Target, an SRPBCC family protein from a Deltaproteobacteria bacterium: MTFEKEFVVGRPREEVVADLDDDRTFAAFFPDTRVTRKSERVRETSTPFRALGQSRAIRFVFETLPDGNVRFEKICDGNVWRSLEGEVKLEERPQGRTRVVLRMDGRTRTFVPEMTIRGPMRAQIEQMTRALRSRLETR

Starting nanobody, numbered sequentially from its first residue: QVQLQESGGGLVQPGGSLRLSCAASGFAIRTATMRWYRQAPGEEREFVAFILSLSDYTNYADSVKGRFTISRDNGKNTLYLQMNSLKPEDTAVYFCVAWLGRRGTSWGQGTQVTVSS

The two are predicted to dock like this:
């Protein structure tokens, strides 16, 4: 299943790249997210999460590419996802504006009905989009 | 066209080692997140390992961590999986997988690994 959200900010691409390349931007995606810098281009995030009476962590790895775009992968250590990957893509627009596209693509494990996960995942990408917009808009 | 061809599978005794190769064509592996998946008979395909497109960052399924090593040679456009301390539960068809962002996901045809005494 694929989820995509986009918005436009009134800032040049190079300014948006700099703000996207910031630990605080990744920490803002979800409440209580910890960011660990693994290298110049790689960050791990860990977000506490409670499901079925158990305490768990949702973990992602993000790679910032030389062009400023970001690719990411979920560290699939649970029973829900076979894979979940995505990207934050920054596209230059006229008059010094930037289009921000957040895309996620996932496949659940066979015994996990996609219908039960689709709503929660849509809500998660909407939250990430709001966090990105808040971080990347001026002031 | 994107193509992935695995090789290096075979029959091995428990405790043995194998090295799988995945020759890629139609794209440069340094531009893709490369992955290994495996499928045992009657089971779903399961994640084994990935390596990020430009970084040396790797991640492994808990069941193989410390025994398997994913690597690549960008000059040969080839992905590797070094499998050590093999166990009967490692018996599966192993698939090379490339995620190319917007271009999507490509799968190899798989190579059989059998761990049996």
């Amino acid at each position: 299943m694929t989820f995509e959200k986009e918005f436009v900010v009134g800032r040049p691409r190079e300014e948006v790249v700099a703000d996207l390349d910031d630990d605080r931007t990744f920490a803002a995606f979800f409440p209580d997210t910890r960011v660990t810098r693994k290298s110049e281009r790689v960050r791990e995030t860990s977000t506490p999460f409670r499901a079925l009476g158990q305490s768990r962590a949702i973990r992602f790895v993000f790679e910032t590419l030389p062009d400023g775009n970001v690719r990411f992968e979920k560290i699939c250590d649970g029973n829900v996802w076979r894979s979940l990957e995505g990207e934050v893509k920054l596209e230059e627009r006229p008059q010094g504006r930037t289009r921000v596209v957040l895309r996620m693509d996932g496949r659940t494990r066979t015994f996990v009905p996609e219908m039960t996960i689709r709503g929660p995942m849509r809500a998660q990408i909407e939250q990430m989009t709001r966090a990105l917009r808040s971080r990347l808009e001026t002031r | 066209q994107v193509q992935l061809q695995e090789s290096g599978g075979g029959l091995v005794q428990p405790g043995g080692s194998l090295r799988l190769s995945c020759a890629a064509s139609g794209f440069a592996i340094r531009t893709a997140t490369m992955r290994w998946y495996r499928q045992a008979p009657g089971e779903e395909r399961e994640f084994v390992a990935f390596i990020l497109s430009l970084s040396d960052y790797t991640n492994y399924a808990d069941s193989v961590k410390g025994r398997f090593t994913i690597s690549r040679d960008n000059g040969k456009n080839t992905l590797y999986l070094q499998m050590n301390s093999l166990k009967p539960e490692d018996t599966a068809v192993y698939f090379c997988v490339a995620w190319l962002g917007r271009r999507g996901t490509s799968w190899g045809q798989g190579t059989q690994v059998t761990v049996s005494s």

Every structure here is computed, and every ranking reflects a predicted interface score rather than a measured affinity.

## Round 1: positions 52 and 54

Q: The starting design is the first reference. In its CDR2, L52 packs against target V42 and E63, while L54 rests on target L65 and P66 and hydrogen-bonds to E63 through its backbone. What does L52A/L54Y do?

A: The variant ranks lower, so the reference stays. No reliable binding pose is predicted. Alanine may leave a gap, or tyrosine may crowd its neighbors, but the pair cannot tell us which mutation is responsible.

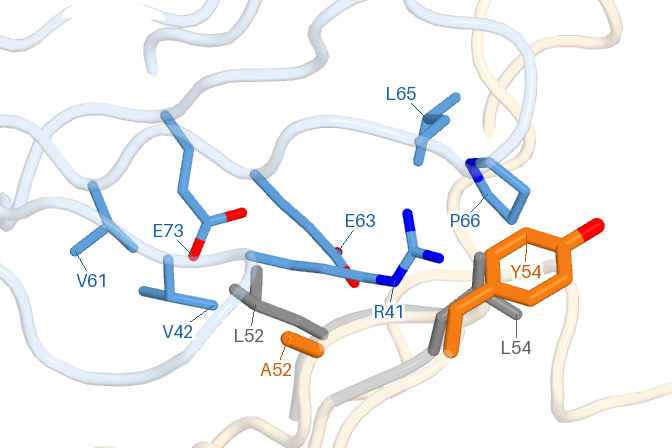
L52A/L54Y near target V42, E63, L65 and P66, with old side chains in gray, new ones in orange and target residues in blue. Here and below, any dashes link polar atoms that lie close in one sampled model; the text goes by what most predictions agree on, which may be fewer bonds.

## Round 2: position 35

Q: Binder R35, in CDR1, forms salt bridges with target E73 and E85. How does R35E compare?

A: It is inferior by the score and is dropped. The complex can no longer be modelled with confidence. A carboxylate facing two glutamates would probably turn attraction into repulsion.

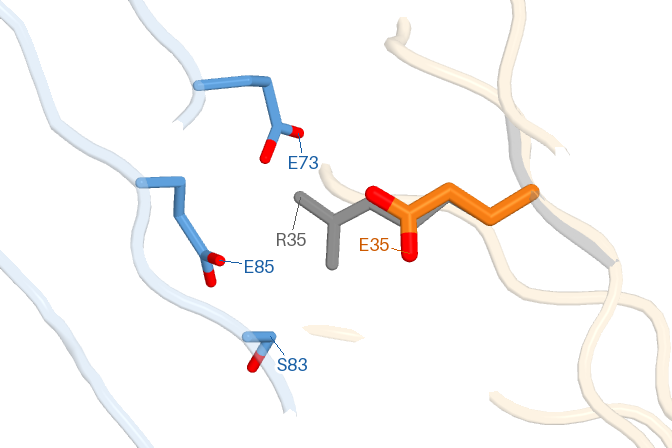
R35E, overlaid on the reference pose, with target E73, S83 and E85.

## Round 3: position 33

Q: Binder T33, also in CDR1, only grazes target R71 and E73. What follows from T33Y?

A: The ranking is essentially unchanged, and the reference is retained. Y33 hydrogen-bonds to target E63 and the backbone of R71, and lies against R71, F72 and E73. Binder W99 also gains a hydrogen bond to target D105. These added contacts do not explain the level result.

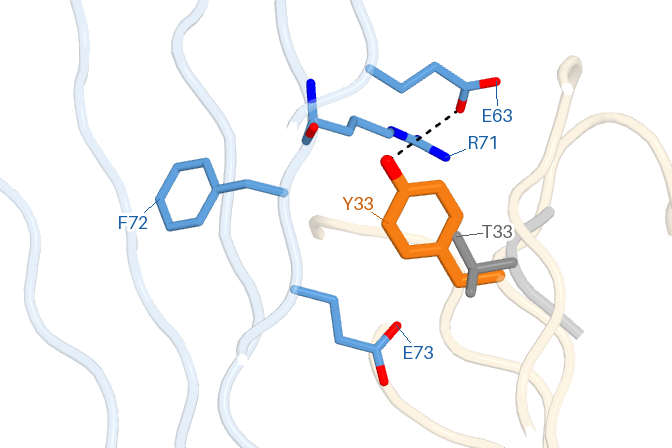
T33Y with target E63, R71, F72 and E73.

## Round 4: position 35

Q: R35G removes the binder side chain that pairs with target E73 and E85. Where does it rank?

A: It ranks below the reference and is discarded, with no dependable pose. Glycine brings no repelling charge, so losing the arginine appears costly in itself. Both mutations at this position suggest that the two glutamates need a positive partner.

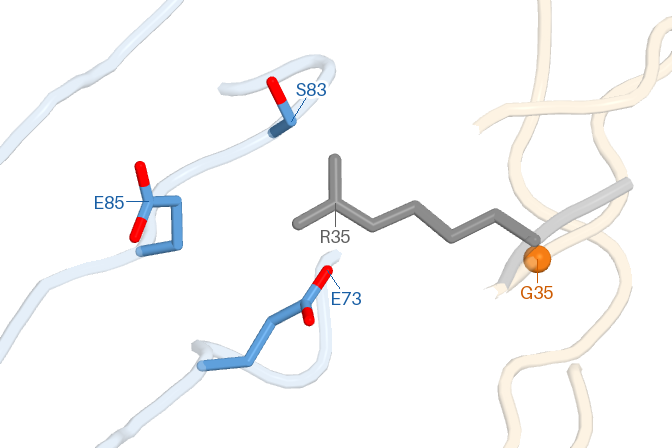
R35G with target E73, S83 and E85.

## Round 5: positions 53 and 59

Q: In CDR2, S53 hydrogen-bonds to target E63 through both backbone and side chain, and N59 sits at the margin of target I75. What is the effect of S53R/N59R?

A: By the score the pair is inferior, and neither mutation is kept. Its placement on the target is uncertain. Arginine could complement E63 in charge, yet may be too long to reproduce serine's close hydrogen bond. N59R could also be responsible.

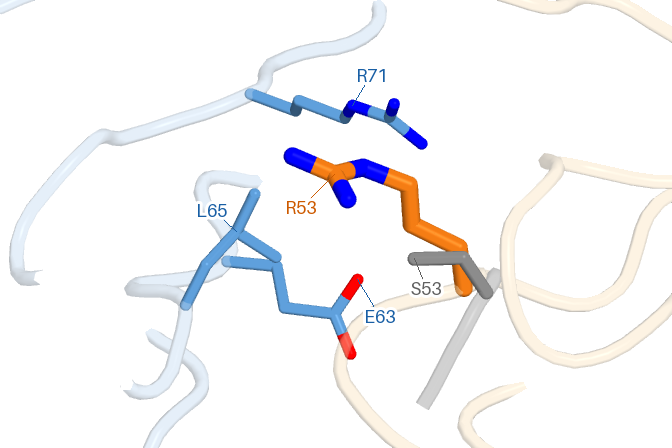
S53R, overlaid on the reference pose, with target E63, L65 and R71.

## Round 6: positions 52 and 101

Q: Binder L52 lies against target V42 and E63, while G101 in CDR3 just brushes target R71. How does L52W/G101K fare?

A: It ranks lower, leaving the reference in place. No convincing pose emerges. Tryptophan may overfill the leucine's space, and lysine may put positive charge near target R71, although neither effect is isolated here.

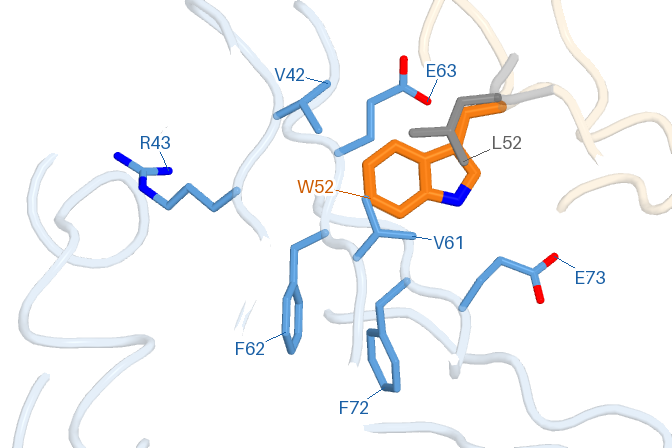
L52W, overlaid on the reference pose, with target V42, V61, E63 and E73.

## Round 7: position 54

Q: Binder L54 contacts target L65 and P66, with a backbone hydrogen bond to E63. What happens with L54A?

A: This variant ranks higher and becomes the reference. A54 keeps the backbone bond and now packs against E63 instead of L65 and P66. Leucine's hydrophobic contacts appear dispensable, and a compact side chain may let CDR2 settle more comfortably around the glutamate.

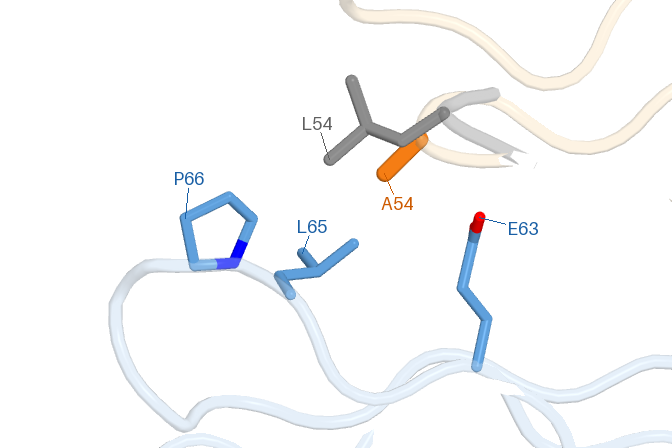
L54A with target E63, L65 and P66.

## Round 8: position 102

Q: In the current reference, CDR3 residue R102 forms salt bridges with target E4 and E87 and lies near the positive K89. What does R102G do?

A: It is superior by the score, so the reference now carries L54A/R102G. The salt bridges disappear, and G102 hydrogen-bonds to target E87 through its backbone. Relief from repulsion by K89, together with glycine's flexibility, may outweigh the lost ion pairs. A salt bridge has to be judged alongside the other charges around it.

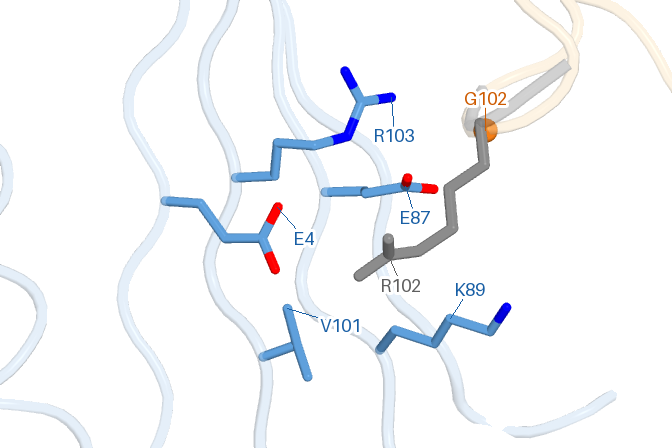
R102G with target E4, E87, K89 and R103.

## Round 9: positions 50 and 52

Q: Binder F50, in CDR2, rests on target V61 and E73, and L52 on target V42 and E63. How does F50H/L52R compare?

A: The pair ranks far lower and is not adopted. The prediction finds no trustworthy pose. Both mutations put polar groups where hydrophobic side chains covered the target's valines, a plausible cost that cannot be divided between them.

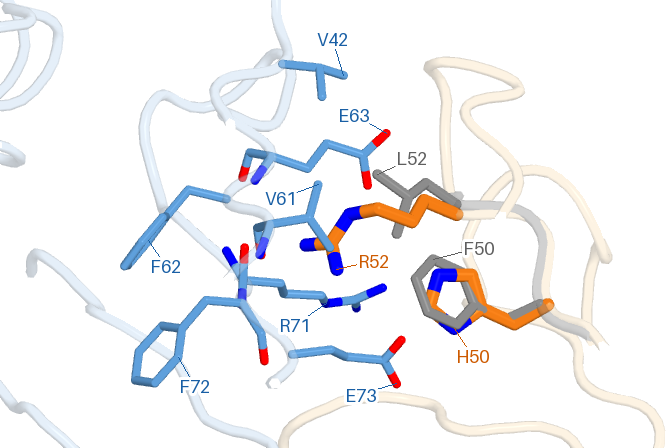
F50H/L52R, overlaid on the reference pose, with target V42, V61, E63 and E73.

## Round 10: position 52

Q: L52K alone puts a positive charge where the binder's leucine meets target V42 and E63. What is the result?

A: The variant is far inferior by the score, and L52 stays. With no reliable pose, there is no evidence of a salt bridge to E63. The site probably calls for nonpolar packing against the valine and the glutamate's carbon chain, and burying a lysine there would be costly.

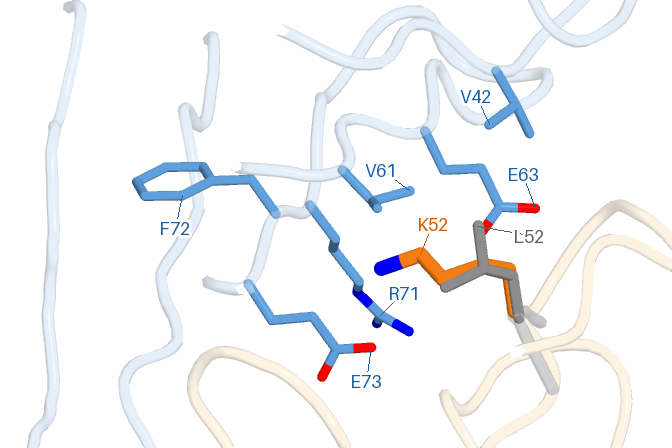
L52K with target V42, V61, E63 and E73.

## Round 11: position 57

Q: Binder Y57, in CDR2, packs against target K38, V42, E44 and V61 and hydrogen-bonds to that E44. How does Y57F rank?

A: It ranks lower and is set aside. F57 still touches K38, V42 and V61 but loses target E44, suggesting that the hydroxyl matters. Elsewhere, binder A54 gains contact with target L65 and P66, binder F50 leaves target V61, and binder G101 loses its backbone bond to target R103. The cost may therefore extend beyond one hydrogen bond.

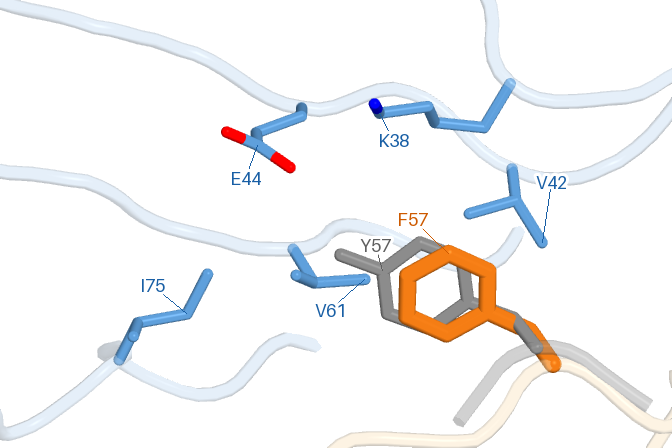
Y57F with target K38, V42, E44 and V61.

## Round 12: position 53

Q: Binder S53 holds target E63 with backbone and side-chain hydrogen bonds. What does S53N do?

A: It ranks far below the reference, which stands. N53 keeps the backbone bond but loses the side-chain one, packing against target L65 and R71 instead. Binder A54 stops packing on E63, and binder G101 loses its backbone bond to target R103. Polarity alone seems insufficient here, where serine's short hydroxyl probably has the reach that E63 requires.

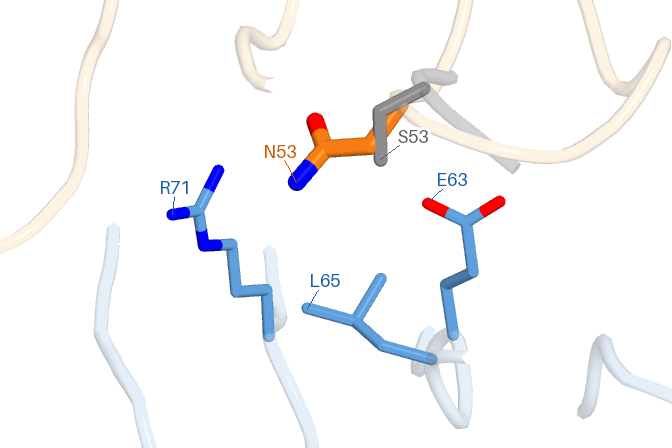
S53N with target E63, L65 and R71.

## Round 13: position 57

Q: Binder Y57 spans target K38, V42, E44 and V61, hydrogen-bonding to the glutamate. How does Y57R fare?

A: By the score it is much inferior, and tyrosine is retained. The binding pose becomes uncertain. Although arginine might pair with target E44, it would also approach the positive K38 and cover the valines poorly. Taken with Y57F, this suggests that both ring and hydroxyl contribute.

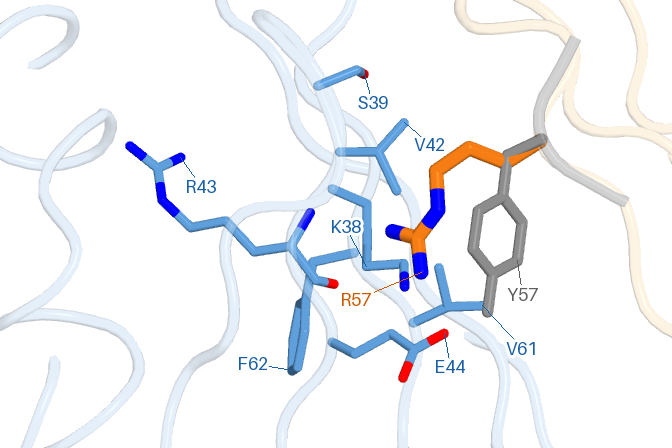
Y57R, overlaid on the reference pose, with target K38, V42, E44 and V61.

## Round 14: position 54

Q: Binder A54 packs against target E63 and hydrogen-bonds to it through the backbone. What follows from A54P?

A: The variant ranks much lower and is dropped. P54 touches target E63 and P66, but proline has no backbone NH to donate. Binder S53 also loses both its bonds to E63, suggesting that the loop's hold on this glutamate is disrupted as a whole. Binder L52 shifts from target V42 to V61, and new packing by binder T33 and Y37 evidently fails to compensate.

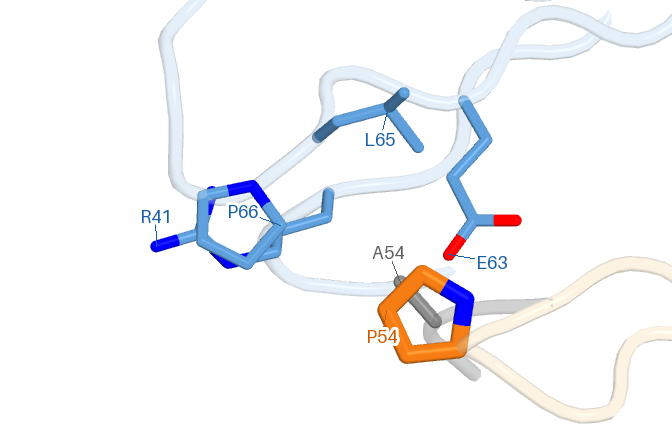
A54P with target R41, E63, L65 and P66.

## Round 15: position 52

Q: Binder L52 fills the space beside target V42 and E63. Where does L52T rank?

A: It is markedly inferior by the score and is not carried forward. No pose is predicted with confidence. Threonine is shorter and more polar, so it probably cannot match leucine's packing. Every variant replacing L52 has ranked lower, and L52K and L52T do so with no accompanying mutation.

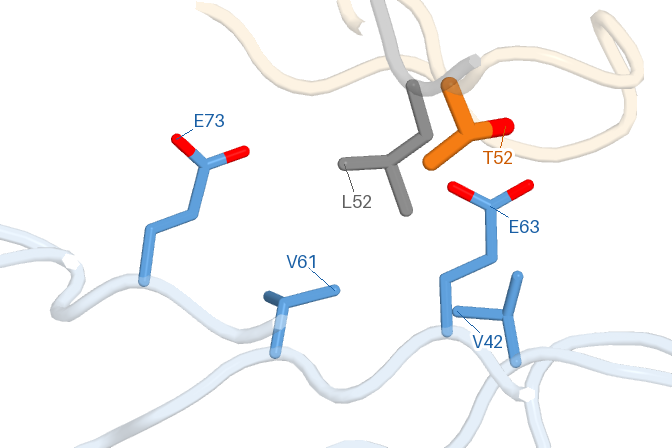
L52T with target V42, V61, E63 and E73.

## Round 16: position 59

Q: Binder N59 makes only glancing contact with target I75. What is the effect of N59L?

A: It ranks lower, so asparagine stays. L59 does pack against I75, while binder G101 loses its backbone bond to target R103. That distant loss may offset the new hydrophobic contact, but the contacts offer no firm explanation.

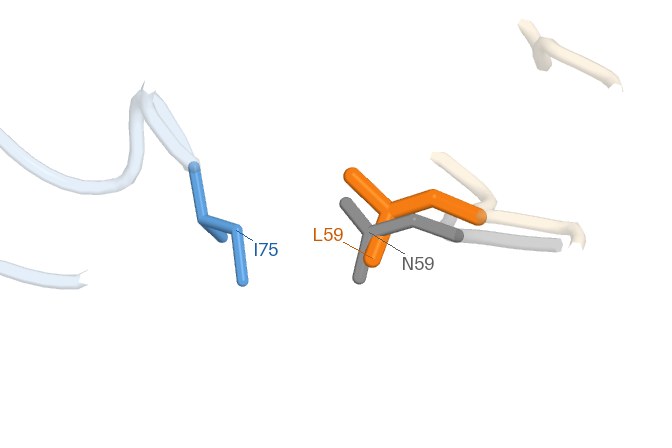
N59L with target I75.

## Round 17: positions 54 and 103

Q: Binder A54 meets target E63 through packing and a backbone hydrogen bond, while binder R103, in CDR3, has no consistent target contact. How does A54T/R103G compare?

A: The pair ranks higher, and both mutations enter the reference. T54 keeps the backbone bond to target E63, adds a side-chain one, and packs against R41, E63 and P66. Binder S55 gives up its bonds to E63.

In CDR3, G103 lightly touches target R103 and D105, and the backbone bond to target R103 passes from binder G101 to G102. Threonine's compact hydroxyl may suit E63, and removing the binder's arginine may ease repulsion from target R103. Neither mutation is tested alone, so the credit belongs to the pair.

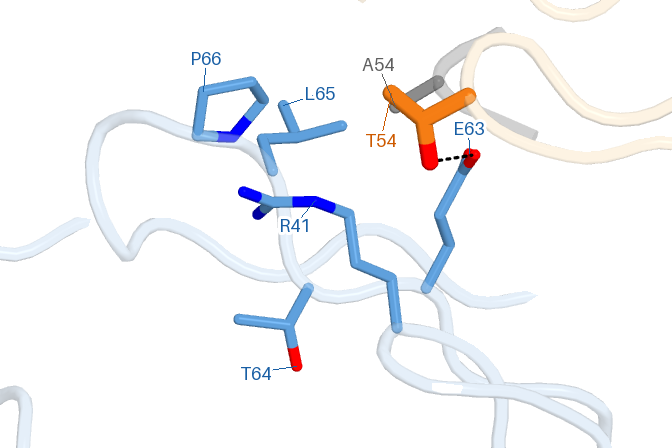
A54T with target R41, E63, L65 and P66.

## The resulting design

The best design overall carries L54T/R102G/R103G. It ranks far higher than the start, and its interface is predicted with confidence.

Final sequence: QVQLQESGGGLVQPGGSLRLSCAASGFAIRTATMRWYRQAPGEEREFVAFILSTSDYTNYADSVKGRFTISRDNGKNTLYLQMNSLKPEDTAVYFCVAWLGGGGTSWGQGTQVTVSS

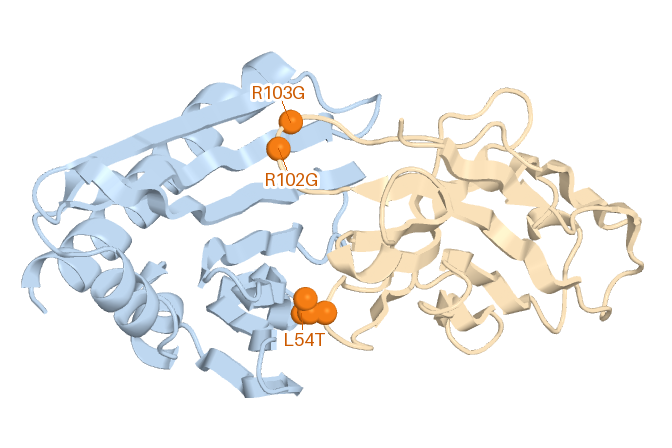
The whole final complex, with the target in pale blue, the binder in pale orange and side chains that differ from the start as orange spheres.

## What this target wants

The predictions favor a binder that combines charge pairing, hydrophobic packing and short hydrogen bonds across the target's strands. Target E73 and E85 call for the positive charge of binder R35. The patch around target V42 and V61 favors a leucine at binder position 52 and a tyrosine at 57, whose hydroxyl reaches target E44. Target E63 is best served by serine at 53 and a compact residue with a free backbone NH at 54, either alanine or, alongside R103G, threonine. In CDR3, glycine is favored at 102, where its backbone meets target E87 and R103.

Other binder residues support the modelled interface without having been tested individually. F50 covers target V61 and E73, W99 lies on target R71, E85 and G86, and the backbones of T31 and L100 bond to target R71. The binder's framework E44 pairs with target R82 and hydrogen-bonds to T110.

The predictions argue against removing or reversing the charge at binder position 35, placing charged or polar residues at 52, lengthening 53, putting proline at 54, replacing the tyrosine at 57, or keeping an arginine next to target K89. Extra contacts at 33 and 59 bring no predicted gain, so preserving the central interactions appears to matter more than enlarging the interface.